Shaping an antibody against a DUF2508 family protein

The starting design is an antibody Fv that lies across a helical face of a DUF2508 family protein from Chengkuizengella.

Target: MTSIQQYLSKFSSNAIDHDELLINEEVEKAKNDWIAAGEKFNYAVDKDEIDFAIFSWEAAEKRYEMLLRQAKELQITKLKK

Starting design: VH: EVQLQQSGAELVKPGASVKLSCTASGFTSTLFQAHWVKQRPEQGLEWIGRILPISGYTKYDPKFQGKATITADTSSNSAYLQLSSLTSEDTAVYYCSRSRFPRPLEYWGQGTLVTVSA VL: DIQMTQSPSSLSASLGGKVTITCKASQDVDNLLAWYQHKPGKGPRLLIHYASNLQPGIPSRFSGSGSGRDYSFSISNLEPEDIATYYCLQVGPIPTFGGGTKLEIK

Modelled complex:
Amino acid sequence: MTSIQQYLSKFSSNAIDHDELLINEEVEKAKNDWIAAGEKFNYAVDKDEIDFAIFSWEAAEKRYEMLLRQAKELQITKLKK
Amino acid sequence: EVQLQQSGAELVKPGASVKLSCTASGFTSTLFQAHWVKQRPEQGLEWIGRILPISGYTKYDPKFQGKATITADTSSNSAYLQLSSLTSEDTAVYYCSRSRFPRPLEYWGQGTLVTVSA
Amino acid sequence: DIQMTQSPSSLSASLGGKVTITCKASQDVDNLLAWYQHKPGKGPRLLIHYASNLQPGIPSRFSGSGSGRDYSFSISNLEPEDIATYYCLQVGPIPTFGGGTKLEIK
């Protein structure tokens, strides 16, 4: 599945635009996940729920930051070309 | 009713360190993030970093990594900003703030002036 | 980091008039944007969150709008108490302020 997609994107005239669309979709999903995790933290009541919510929120934030960085790097590469 | 009280003005020498404090009252939850914000004379606002006091999890703007250290004490409902290796660039008013994510910085202290002078 | 470009840096307007301030983000911030009023000797005051939501107790003559990377803040029926510096803030993992707008009223 993944190797077939990589093969097809190699021959696409819009491969950079396709990669940009995929990273933007992942960024948007990661942002929404980050917001949702923080909102769940606000409703956590007992100790175990609070601990779980904190780790989940921190993980979602790291993923969002990583994807923001990847999107910025892709934009910079596009501008160099 | 929610109030953030910051420690008093500091006059310090280059190369020294300083620790500022911010104590909250009227809060019933330790789930608020505590933030620190810098404003140099005649300059705009700069976010330094934040801490989630219940976990100790911190985040900093990269430009303050190594300069600023944020800590918290949940028992006294206080947050602290330590600034190290002070230079004239550190002369500024420092604000503390509290927020409940995803809301922005909603509650603010009065500011603490730090002056770095030989 | 997301860069915030705030315009104008200063402006002067008449009492009862209307002003508009803009902020442009270097990346989409999906309405995670706030507006602050800051007067000397005090901490900043939150006016608007989530691009357009007025904080409790803030007069309706303050408003915000926008989406994506482009946001606007307006004050209508200007009053003397509105003399201040105004800032936008994007609320991401590393929040960043706009450069600020000094408002004078003549």

Antibody residues carry HC or LC, for heavy or light chain, and are numbered sequentially along each chain. Unprefixed residues belong to the target. The HC loops cover a hydrophobic stretch around F41, I54 and W57, with salt bridges to E61 and E65, while the LC meets K31, W34, I35 and Y64.

All structures and binding outcomes here are computed, not measured in the lab. Each mutant is built on and compared with the best design so far, called the template.

The first mutant is HC L31I + HC P102M, where the leucine rests on F41 and the proline on I35. It comes out ahead in the prediction and becomes the template. HC I31 adds I50, and HC M102 spreads over W34, I35, G38, E39 and W57. Wider nonpolar coverage probably helps, though either change could be responsible.

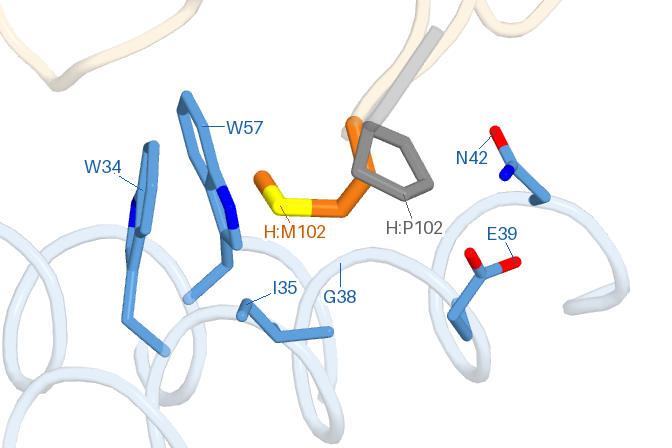
HC P102M near target W34, I35 and W57, with the old side chain gray, the new one orange and target residues blue. In every panel, a dashed line is a polar contact in that particular model; the discussion ignores those that don't recur across predictions.

Next comes HC R100Y + LC D28Y + LC D30I + LC P93Y. The arginine grazes N42 and Y43, both aspartates meet K31 near E28, and the proline lies against W34, E61, Y64 and E65. The predicted effect is strongly negative. No reliable pose emerges, so the contacts cannot say why.

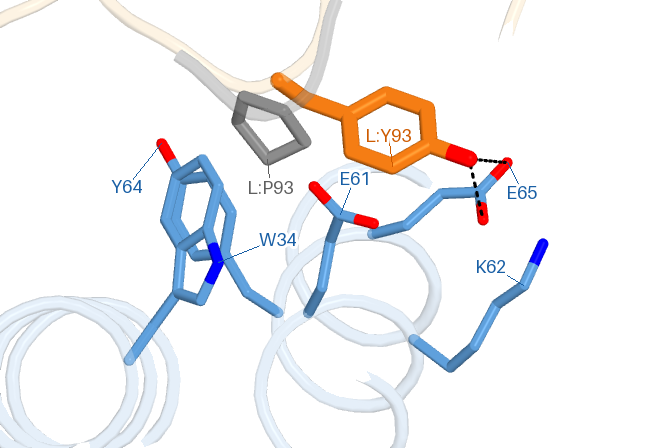
LC P93Y with target W34, Y64 and E65.

HC R50G + HC Y57M + HC F101N + LC I94L replaces, in order, a salt bridge to E61, packing on E58, a ring against G38, F41, N42 and W57, and a faint touch on E65. It is predicted to be very damaging. The model cannot place the antibody with confidence; losing nonpolar bulk at HC 101 is one possible cause.

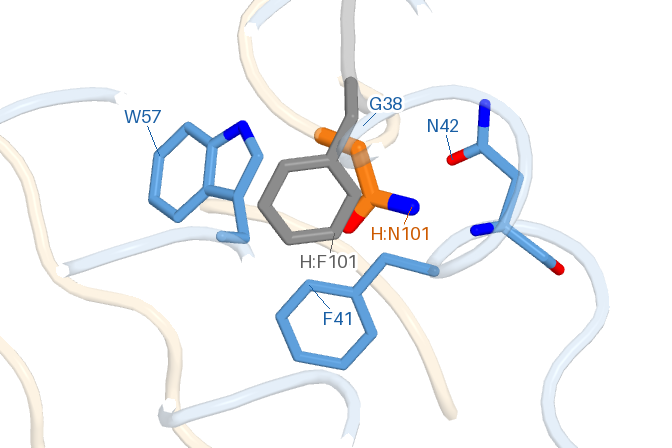
HC F101N, overlaid on the template's pose, with target G38, F41, N42 and W57.

HC F101I + HC R103G + LC V29R + LC G92M revisits that ring. The arginine pairs with E39, the valine has no steady partner, and the glycine skims W34. This mutant is predicted to strengthen binding and is the new template. HC I101 keeps the ring's contacts, including a backbone hydrogen bond to N42, and LC M92 reaches K31, W34 and I35. Better packing may outweigh the lost salt bridge and the like charges of LC R29 and K31.

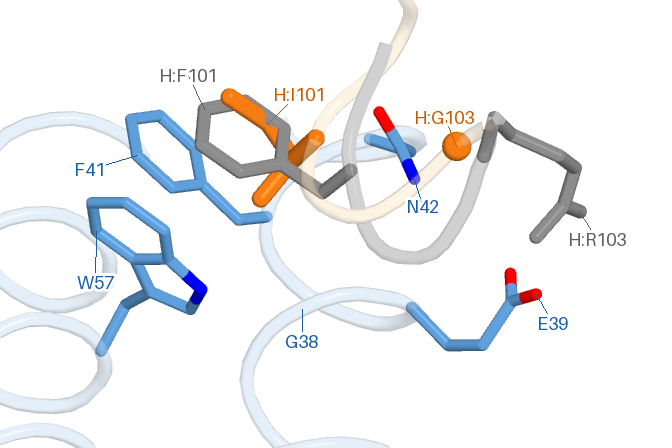
HC F101I + HC R103G with target E39, F41, N42 and W57.

HC R100I + LC M92G swaps an arginine lying on N42 and removes the methionine from K31, W34 and I35. The pair is predicted to be harmless but no gain, so the template stays. HC I100 still meets N42, while LC G92 only brushes W34. The methionine apparently is not essential, unless the changes offset each other.

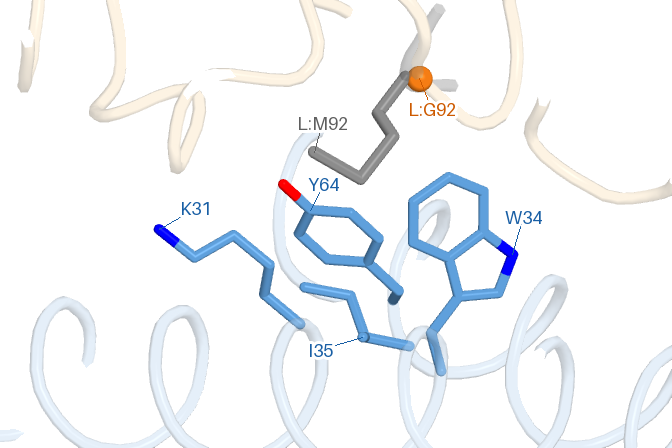
LC M92G with target K31, W34 and I35.

In HC K59Y + LC M92Q, the lysine starts out bridging to E61 and E65, and the methionine covers the same patch as before. The mutant falls far behind in the prediction. HC Y59 hydrogen-bonds to E65 but forms no salt bridge, and LC Q92 keeps only I35. Losing a positive charge beside the glutamates is a plausible cost.

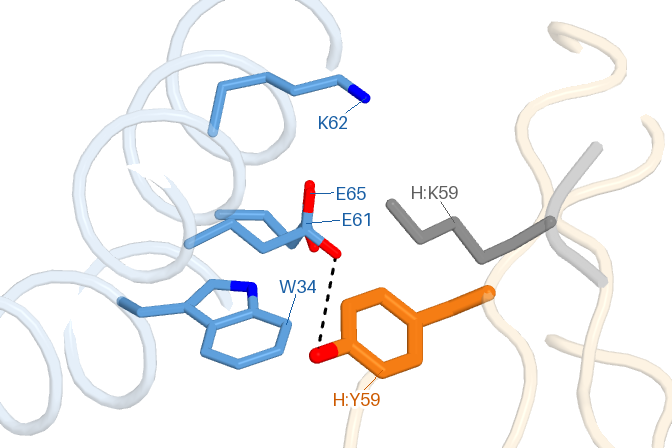
HC K59Y with target W34, E61 and E65.

HC I101W + LC L32D alters the isoleucine on G38, F41, N42 and W57 and a leucine on I35. Predicted binding weakens sharply. The tryptophan contacts F41, I54 and W57 but loses the backbone bond to N42, and the aspartate finds no partner. The ring may be too large, and a charge is a poor match for I35.

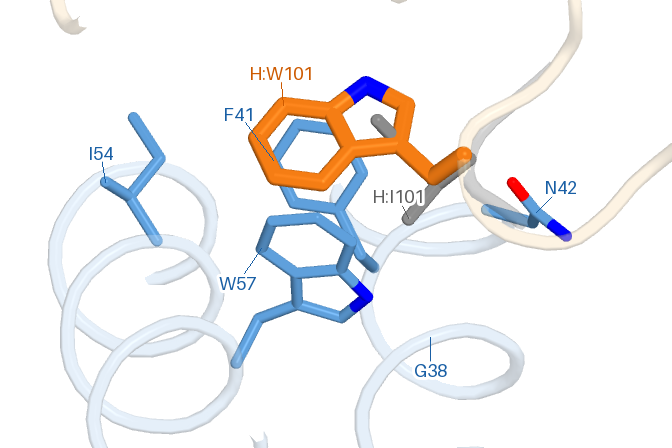
HC I101W with target F41, N42, I54 and W57.

HC R100K + HC I101A + LC R29I + LC M92G changes that isoleucine again, plus the arginines by N42 and K31 and the methionine over W34. It is predicted to be very harmful. HC K100 still touches N42, but HC A101 loses G38 and W57, and the LC replacements make little contact. Alanine probably underfills its site.

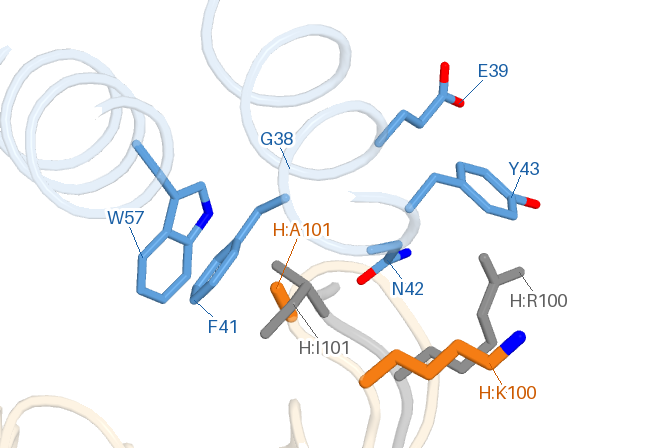
HC I101A + HC R100K with target G38, F41, N42 and W57.

HC Q33L + LC D30S replaces a glutamine on W57 and an aspartate that pairs with K31 and touches I35, but sits near E28. It is predicted to be advantageous and takes over as the template. The leucine stays on W57, the serine hydrogen-bonds to K31 and N32, and LC D28 picks up a salt bridge to K31. A greasier partner for the tryptophan and less repulsion from E28 could both contribute.

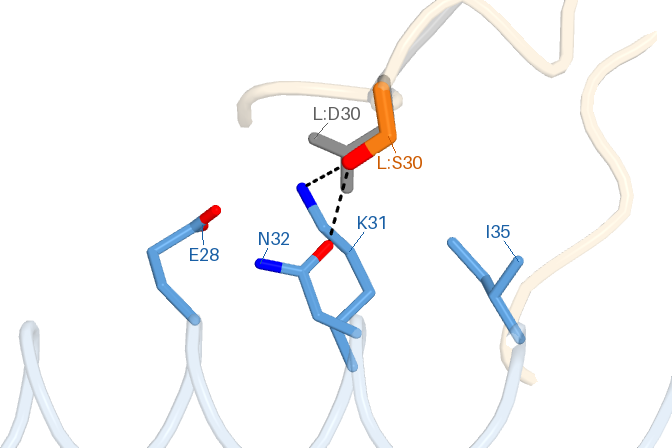
LC D30S with target E28, K31 and N32.

HC L52F + LC S30I enlarges a leucine on F41 and I54 and trades away that serine's hydrogen bonds. The prediction puts it far behind, with no dependable pose. Crowding or lost polar bonds might be responsible, but no contacts are available to tell.

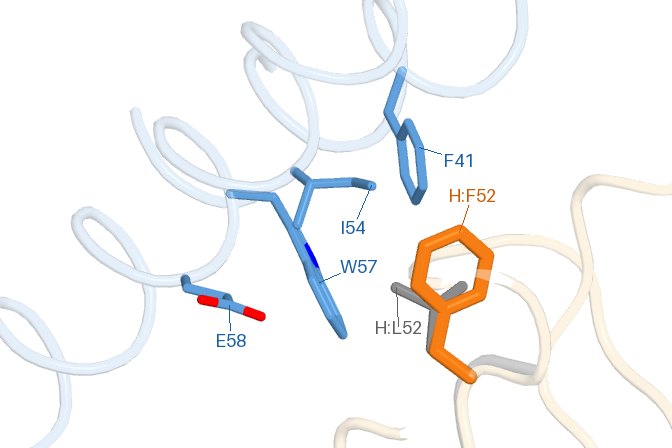
HC L52F with target F41, I54 and W57.

In HC A34I + HC R100L + LC R29I + LC M92G, the alanine has no steady contact, the HC arginine meets N42 and Y43, the LC arginine hydrogen-bonds to Y64, and the methionine covers K31, W34 and I35. The predicted effect is negative. The Y64 bond disappears and all the new side chains touch the target lightly at most, so small losses may add up.

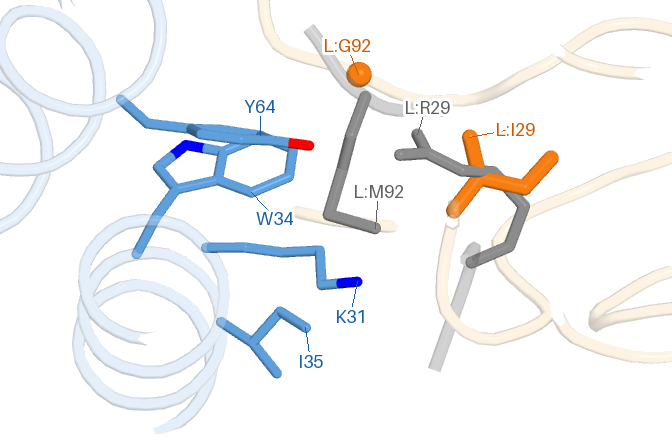
LC M92G + LC R29I with target K31, W34 and Y64.

HC R50Q + HC R100L gives up a salt bridge to E61 and a hydrogen bond to Y43. The changes are predicted to be tolerated, about level with the template, which is kept. The glutamine grazes W57 and the leucine rests on N42, suggesting that neither arginine is crucial.

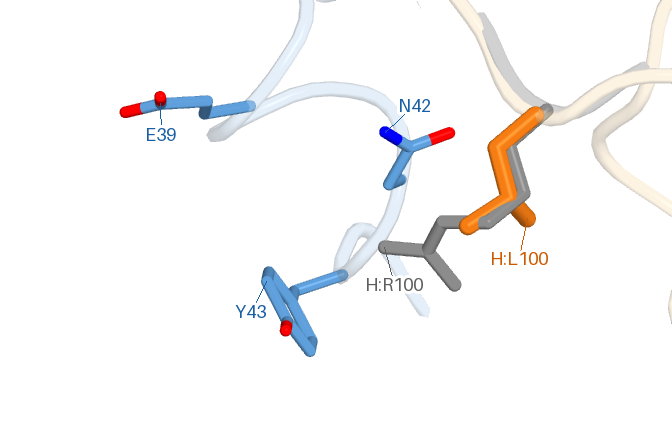
HC R100L with target N42 and Y43.

LC S30M + LC L32A targets the serine bonded to K31 and N32 and the leucine on I35. It is predicted to weaken binding greatly. The methionine touches K31 and N32 without hydrogen bonding, the alanine no longer reaches I35, and LC D28 loses its salt bridge. The loop seems to lose polar and nonpolar holds together.

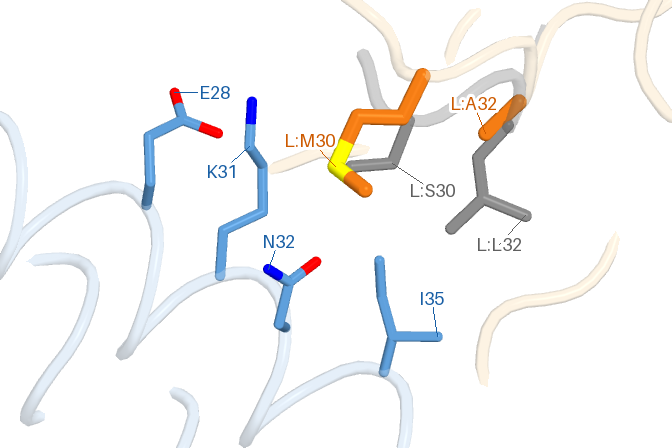
LC S30M + LC L32A with target K31, N32 and I35.

HC Y57H + HC I101K changes a tyrosine spanning W57, E58 and E61 and the isoleucine between F41 and W57. The predicted damage is large. The histidine retains only E58, while the lysine keeps the isoleucine's contacts but brings a charge among aromatic rings, which is probably costly.

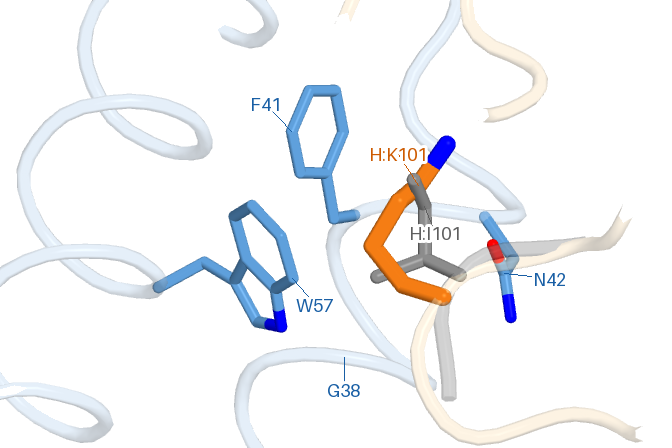
HC I101K with target G38, F41, N42 and W57.

HC L33M + HC K59R + HC M102V + LC M92F involves the leucine on W57, the lysine by E61 and E65, and both methionines over W34 and I35. It comes out far behind in the prediction. HC M33 stays on W57 and HC R59 bridges to the glutamates, but HC V102 and LC F92 both lose I35, and the valine also loses W57. That thinner coverage may be the cause.

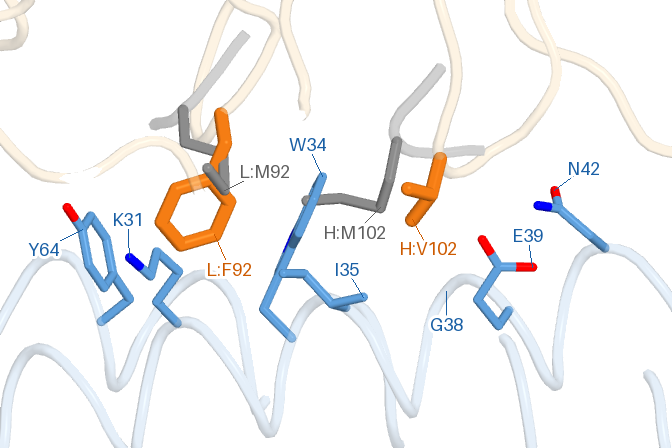
HC M102V + LC M92F with target W34, I35 and Y64.

HC L33V + LC P93F shortens the leucine on W57 and replaces the proline against W34, Y64, E65 and L68. This is predicted to be highly damaging. The valine falls short of W57, the phenylalanine loses L68, and LC R29 lets go of Y64. The larger ring may be displacing the LC.

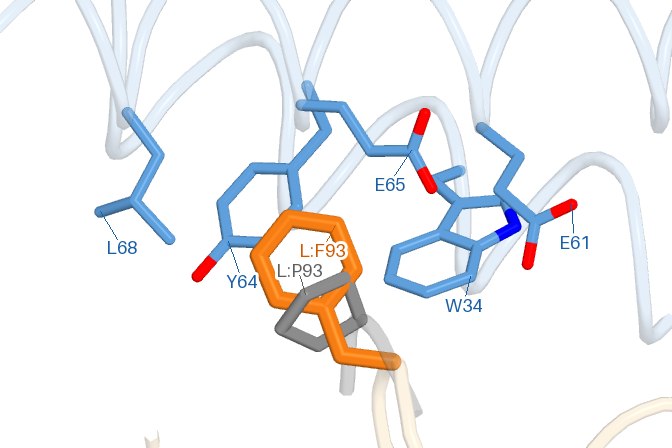
LC P93F with target W34, Y64, E65 and L68.

HC R100T + LC L32Q changes the arginine at N42 and Y43 and the leucine on I35. The predicted effect is neutral, leaving the template in place. The threonine just reaches N42, and the glutamine still packs against I35. Since aspartate and alanine at LC 32 both lost that contact, reach may matter more than strict hydrophobicity.

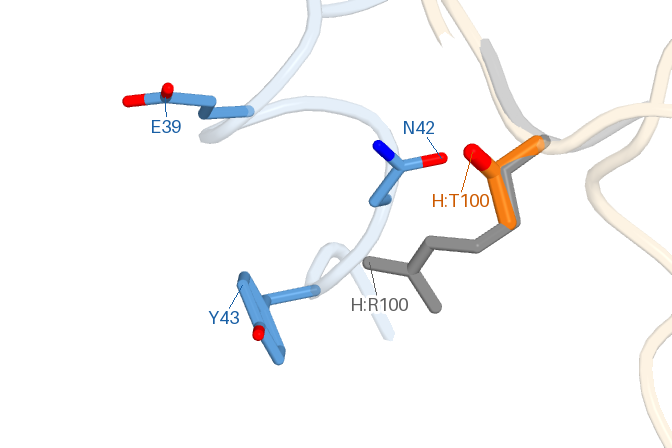
HC R100T with target N42 and Y43.

HC I31D + HC S55M + HC M102D + LC P93Y replaces the isoleucine on F41, A44 and I50, a serine on I54, the methionine on W34, I35 and W57, and the proline by Y64. It is predicted to be severely harmful, and no trustworthy pose forms. Carboxylates facing nonpolar patches are a likely problem, though the cause cannot be isolated.

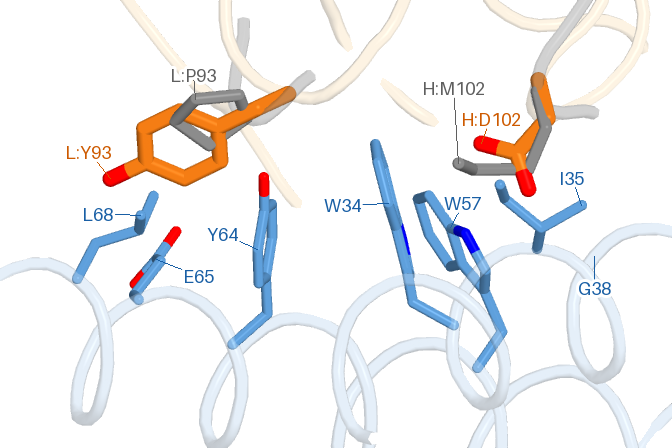
LC P93Y + HC M102D with target W34, I35, W57 and Y64.

The best design overall therefore carries HC L31I + HC Q33L + HC F101I + HC P102M + HC R103G + LC V29R + LC D30S + LC G92M. It has a confidently modelled interface and comes out far ahead of the start in the prediction.

Final design: VH: EVQLQQSGAELVKPGASVKLSCTASGFTSTIFLAHWVKQRPEQGLEWIGRILPISGYTKYDPKFQGKATITADTSSNSAYLQLSSLTSEDTAVYYCSRSRIMGPLEYWGQGTLVTVSA VL: DIQMTQSPSSLSASLGGKVTITCKASQDRSNLLAWYQHKPGKGPRLLIHYASNLQPGIPSRFSGSGSGRDYSFSISNLEPEDIATYYCLQVMPIPTFGGGTKLEIK

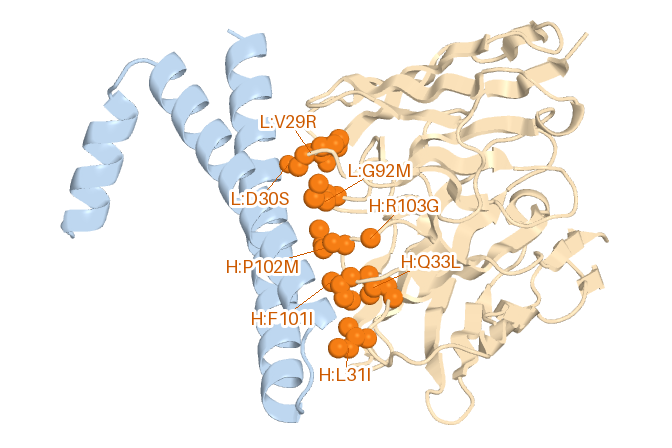
The final complex, with the target pale blue, the antibody pale orange and side chains that differ from the start as orange spheres.

The predictions favor medium-sized nonpolar side chains over the target's W34, I35, F41, I54 and W57: isoleucine at HC 31 and HC 101, leucine at HC 33 and HC 52, and methionine at HC 102. Around that core, they favor HC Y57 and HC K59 facing the glutamates, a small hydrogen-bonding residue at LC 30, enough length at LC 32 to reach I35, and proline at LC 93. HC 100 accepts varied side chains, and HC R50 and LC M92 appear replaceable.

Because changes always came in groups, the warnings are inferences. The predictions argue against charges in the nonpolar core, much smaller or larger residues at HC 101, aromatic rings at LC 93, and shortening side chains that reach I35 or W57.